The binder covers a surface of a bacterial heavy metal sensor histidine kinase where several strands lie beside short helices and loops, presenting a mixture of hydrophobic, polar and charged side chains.

Target sequence: MQKLTIQWQRLLNDKNQTCPRCSETGETVNTGVLKLKNALAELGIEVELIQKAIDFSVFENNPLQSNSILINGKLLEDWIGGETGKSKCCDVCGDSECRTISFGENTFESIPENLIIKAGLLAAAELIEN

Starting nanobody: QVQLVESGGGLVQAGGSLRLSCAASGLTLSTYTVGWFRQAPGKEREFVAAIEGDVFTYYADSVKGRFTISRDNSKNTQYLQMNSLKPEDTAVYYCAAGRWVNPFRPEYYDYWGQGTQVTVSS

Residues are numbered sequentially along each chain, without an antibody numbering scheme. All structures and outcomes here are computed, and none is a measurement of binding. Each step edits the current lead, initially the starting nanobody, and is compared with it. Edited positions always belong to the binder.

## Step 1: position 54

D to K at position 54 is predicted to be harmful. In CDR2, D54 makes a backbone-to-backbone hydrogen bond with target G73, and the variant cannot be placed confidently. Lysine has the same backbone groups, so the cause may be the reversed charge or an altered loop shape.

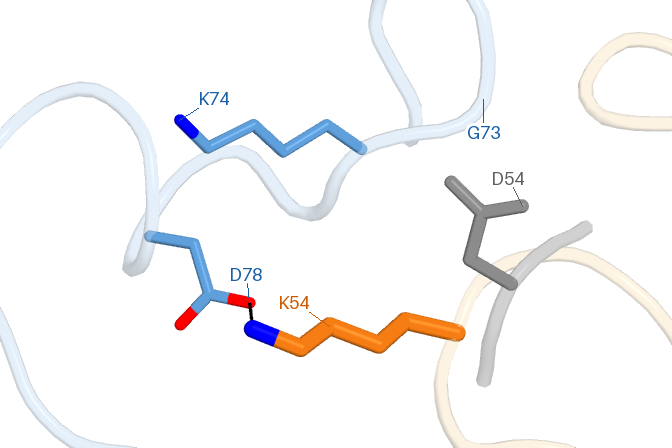
D to K at position 54 near target G73, K74 and D78, with the old side chain gray, the new one orange and target residues blue. Here and below, any dashes link polar atoms that lie close in one sampled model; the discussion ignores those that don't recur across predictions.

## Step 2: positions 30, 53 and 102

With S to I at position 30, G to S at 53 and N to S at 102, the modelled interaction gets weaker. S30 and G53 only graze the target, while N102 hydrogen-bonds to target D55 and rests against target V58. Serine may be too short to replace it, but no reliable pose separates the edits.

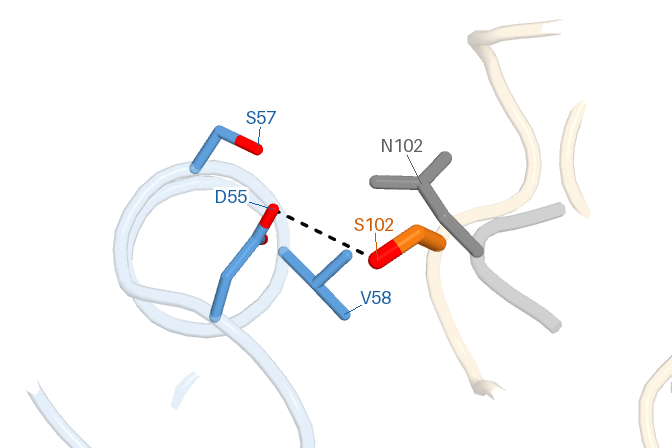
N to S at position 102, with target D55, S57 and V58.

## Step 3: positions 30, 54 and 58

Combining S to K at position 30, D to A at 54 and Y to K at 58 is predicted to be harmful. Binder Y58 lies against target N61 and N62 and hydrogen-bonds to Q65. Lysine lacks its flat ring, though any of the edits could explain the uncertain placement.

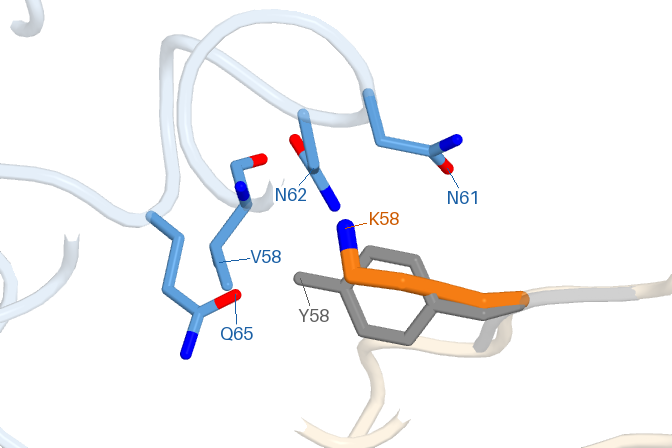
Y to K at position 58, overlaid on the earlier pose, with target V58, N61, N62 and Q65.

## Step 4: positions 30, 52 and 104

S to W at position 30, E to L at 52 and F to H at 104 together weaken the modelled interaction. Binder E52 forms a salt bridge with target K52 and a hydrogen bond with Q7, neither possible for leucine's side chain. Histidine also puts a more polar ring where F104 meets target V58 and N61. No dependable pose emerges.

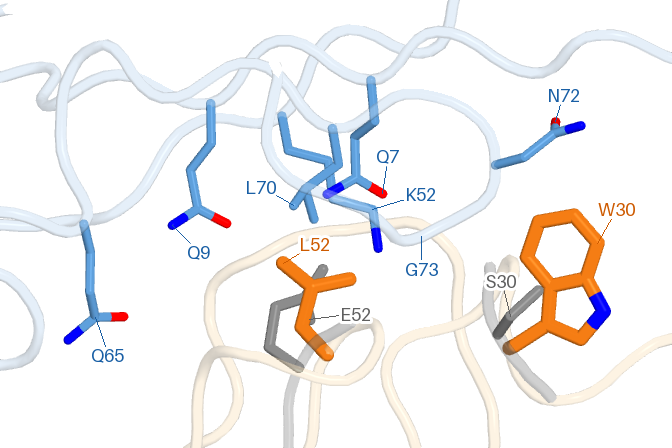
E to L at position 52 and S to W at 30, with target Q7, K52, N72 and G73.

## Step 5: position 54

The modelled interaction gets weaker with D to L at position 54. The variant has no trustworthy placement to show whether the bond to target G73 survives. Since a neutral replacement also loses ground, aspartate itself may matter, perhaps by supporting the CDR2 turn.

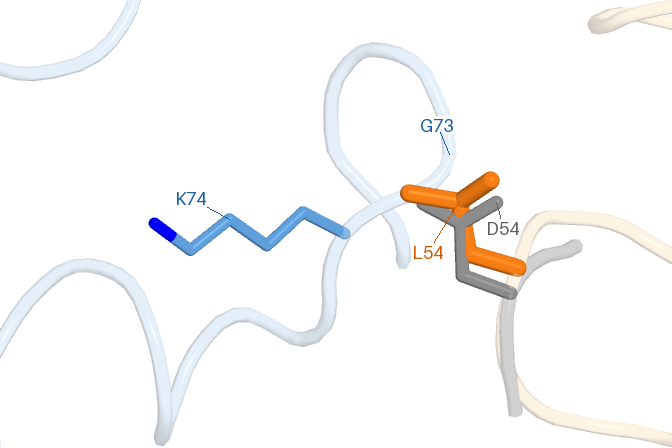
D to L at position 54, with target G73 and K74.

## Step 6: positions 30, 56 and 103

S to G at position 30, F to Y at 56 and P to A at 103 are jointly predicted to be harmful. F56 sits against target L64, Q65 and S68, where an added hydroxyl may fit poorly. The other edits could loosen their loops, and the uncertain pose leaves the cause open.

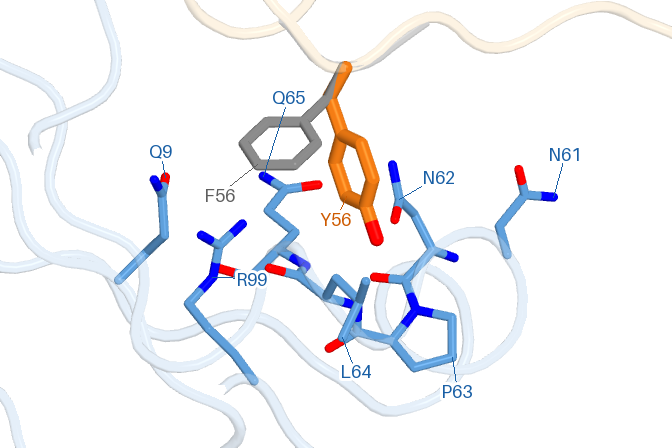
F to Y at position 56, overlaid on the earlier pose, with target L64 and Q65.

## Step 7: position 99

R to Y at position 99 makes the modelled interaction weaker. In CDR3, the arginine pairs with target E48 and lies along I50. Tyrosine cannot supply that positive charge, which may be why the variant finds no convincing pose.

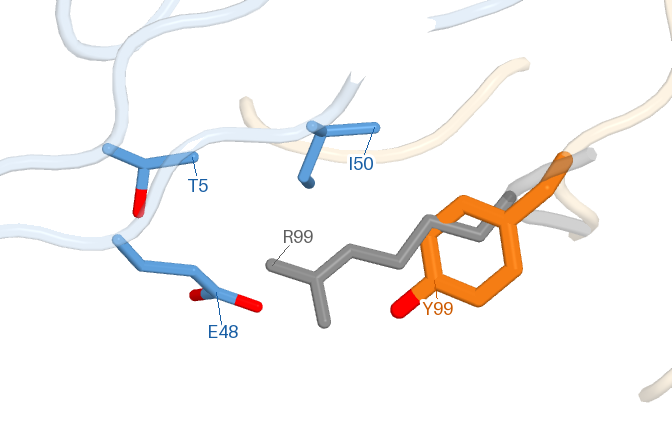
R to Y at position 99, overlaid on the earlier pose, with target T5, E48 and I50.

## Step 8: positions 30, 55 and 99

The combination of S to G at position 30, V to Y at 55 and R to V at 99 is predicted to be harmful. It removes the charge facing target E48 and puts a large ring where binder V55 touches target L75. Either could contribute, but the placement is too uncertain to tell.

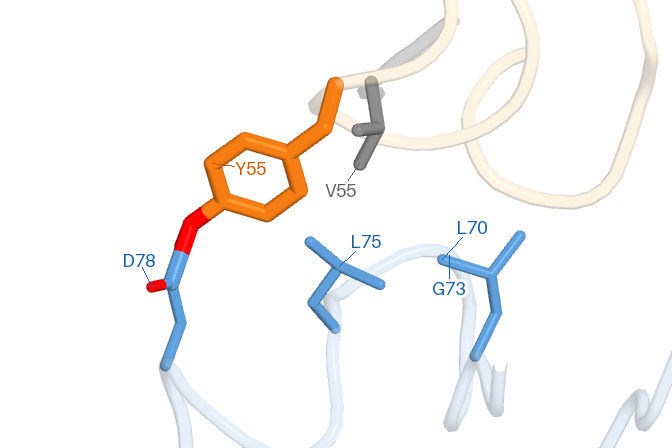
V to Y at position 55, with target L70, G73, L75 and D78.

## Step 9: positions 56, 58 and 104

After F to H at position 56, Y to L at 58 and F to I at 104, the modelled interaction gets weaker. The original rings cover the target's helical stretch from V58 to Q65. Smaller replacements may cover it less well, although no reliable pose confirms this.

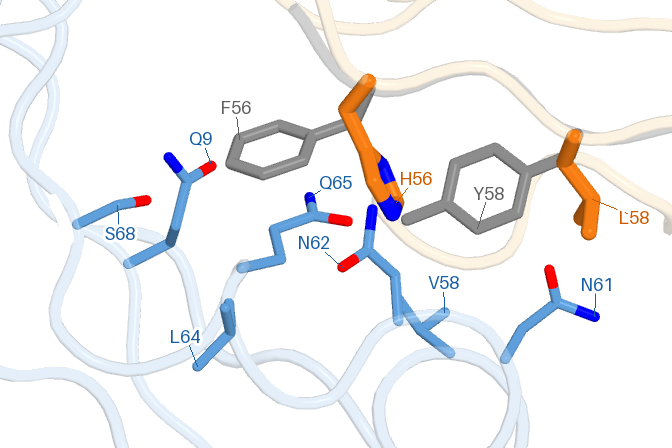
F to H at position 56 and Y to L at 58, overlaid on the earlier pose, with target N61, N62, L64 and Q65.

## Step 10: position 100

W to E at position 100 is predicted to be helpful. The CDR3 tryptophan only brushes target K52, and the glutamate makes no lasting contact, so contacts do not explain the gain. A negative charge near that lysine might suit better than a poorly buried ring. This variant becomes the current lead.

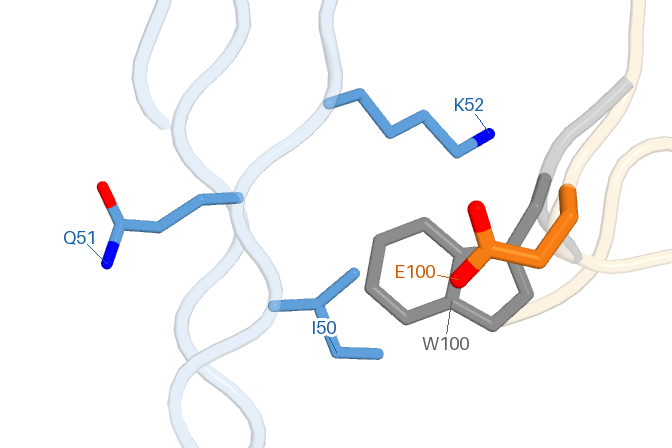
W to E at position 100, with target I50, Q51 and K52.

## Step 11: positions 29, 58 and 103

With L to F at position 29, Y to W at 58 and P to S at 103, the modelled interaction gets much stronger. Position 29 has no stable target contact before or after. W58 packs against target V58 and Q65, giving up tyrosine's hydrogen bond to Q65 and contact with N61. Where proline skimmed target V58, S103 hydrogen-bonds to target D55.

Elsewhere, binder T33 gains a hydrogen bond to target K52, and E100 a backbone bond to target A53. Binder E52 loses its hydrogen bonds to Q7 and Q65 and now touches L70. The interface appears to resettle, and no single edit can take the credit. All three carry forward into the current lead.

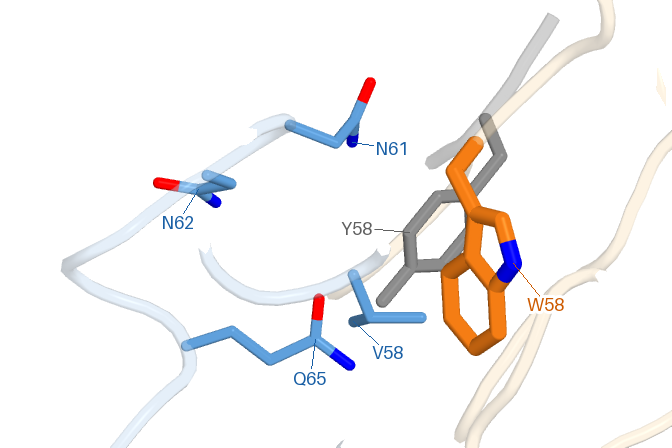
Y to W at position 58, with target V58, N61, N62 and Q65.

## Step 12: position 56

F to I at position 56 is predicted to be very harmful. In the current lead, the ring spans target Q65, S68, L70 and L75. Isoleucine gives no credible pose, suggesting that hydrophobicity needs the ring's reach and shape here.

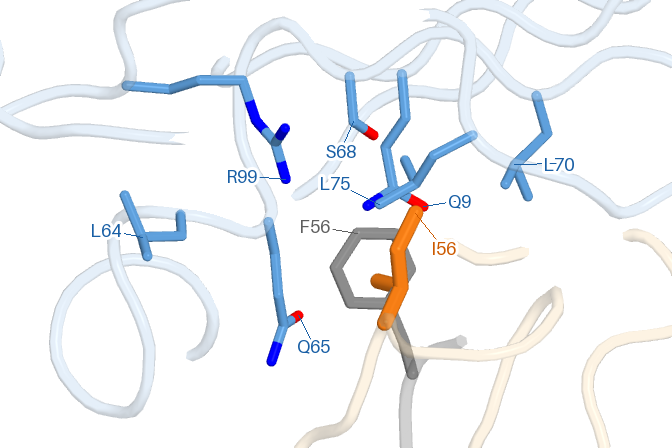
F to I at position 56, with target Q65, S68, L70 and L75.

## Step 13: positions 52, 101 and 102

E to R at position 52, V to L at 101 and N to S at 102 make the modelled interaction far weaker. Arginine brings a like charge toward target K52, and leucine enlarges the residue touching A53. N102 hydrogen-bonds to target Q9, packs against I54 and makes backbone bonds with A53 and D55. With placement uncertain, the causes remain entangled.

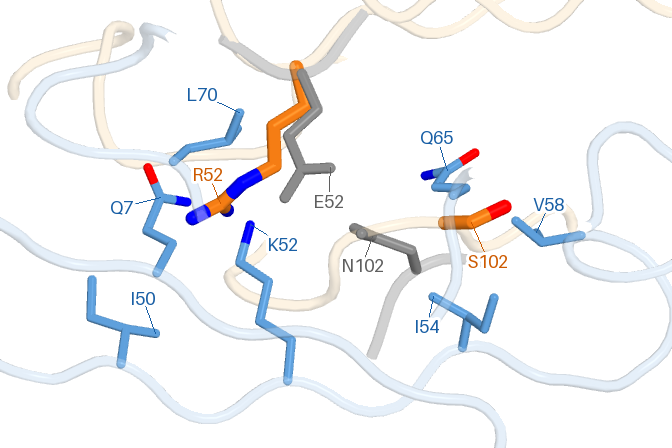
N to S at position 102 and E to R at 52, overlaid on the earlier pose, with target K52, I54 and L70.

## Step 14: positions 54, 100 and 104

Together, D to V at position 54, E to D at 100 and F to L at 104 are predicted to be very harmful. V54 loses the backbone bond to target G73, while D100 keeps the one to A53. L104 still touches target S57 and V58 and adds a backbone hydrogen bond to S57, but loses N61. Binder T31 and E52 gain contacts, while packing against target L70 and I50 is lost by E52 and binder R99, respectively. New bonds apparently do not offset the losses.

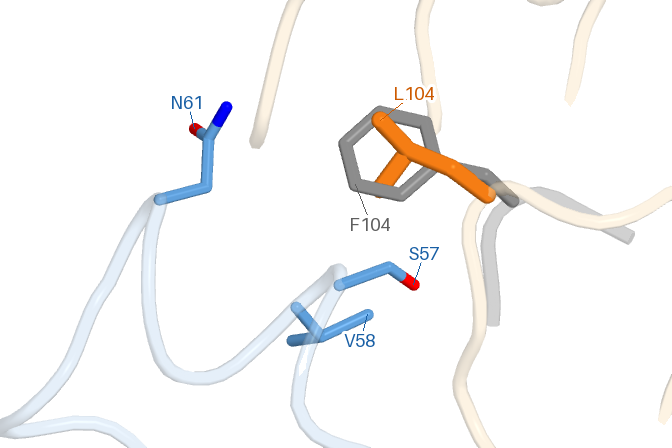
F to L at position 104, with target S57, V58 and N61.

## Step 15: position 99

The modelled interaction gets much weaker with R to L at position 99. Leucine preserves the packing against target I50 but loses the salt bridge to E48. Alongside step 7, this points to the charge as arginine's main contribution.

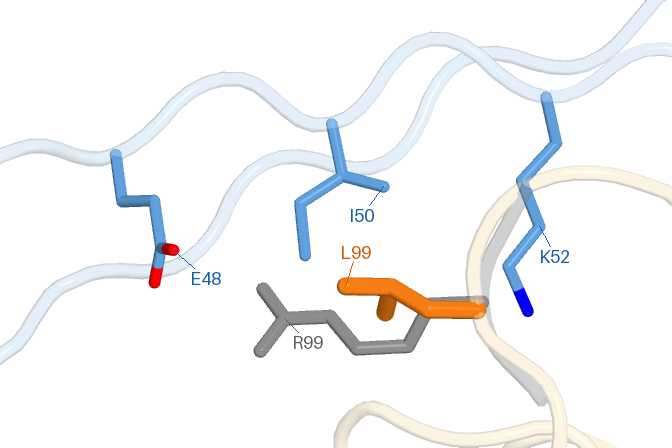
R to L at position 99, with target E48, I50 and K52.

## Step 16: position 33

T to E at position 33 is predicted to do considerable harm. This CDR1 threonine hydrogen-bonds to target K52, which glutamate hardly reaches despite its opposite charge. Binder E52 regains its bond to Q7. A second acid beside the same lysine may be too long or repel E52.

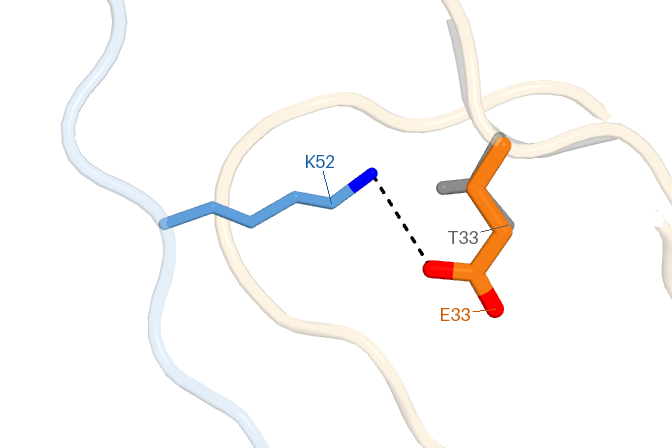
T to E at position 33, with target K52.

## Step 17: position 55

V to L at position 55 greatly weakens the modelled interaction. Valine fits against target L70 and L75, whereas the leucine variant cannot be placed reliably. The patch may have little room for a longer side chain.

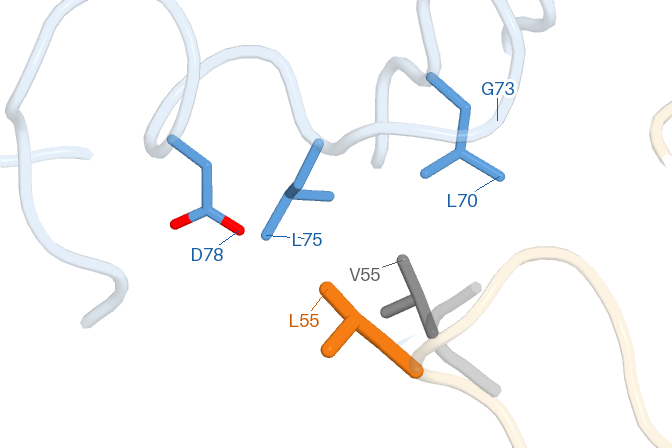
V to L at position 55, with target L70, G73, L75 and D78.

## What this target wants

The best design comes from step 11, with a confidently modelled interface predicted to be much stronger than the starting one. It carries L to F at position 29, Y to W at 58, W to E at 100 and P to S at 103.

Final nanobody: QVQLVESGGGLVQAGGSLRLSCAASGLTFSTYTVGWFRQAPGKEREFVAAIEGDVFTWYADSVKGRFTISRDNSKNTQYLQMNSLKPEDTAVYYCAAGREVNSFRPEYYDYWGQGTQVTVSS

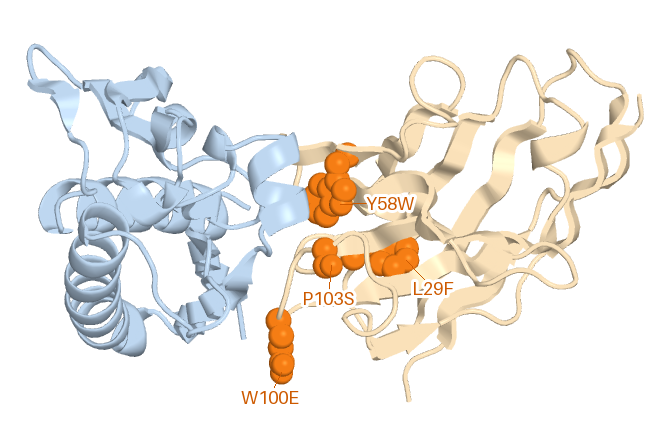
The final complex, with the target pale blue, the binder pale orange and side chains that differ from the start as orange spheres.

The predictions favor a positive side chain at binder 99 facing target E48, a small hydroxyl at 33 facing target K52, and aspartate at 54 beside target G73. Over target L70 and L75, they favor a compact valine at 55 and a phenylalanine ring at 56. Glutamate is preferred to tryptophan at 100.

Other preferences rest on combined edits and are less certain: an acid at binder 52 for target K52, aromatic rings at 58 and 104 over the helical patch, and small polar residues at 102 and 103, asparagine and serine, along target A53 to D55. F29 accompanies these without a clear role.

The predictions argue against removing the charge at 99, putting an acid at 33, lengthening 55, or replacing the ring at 56 or the aspartate at 54.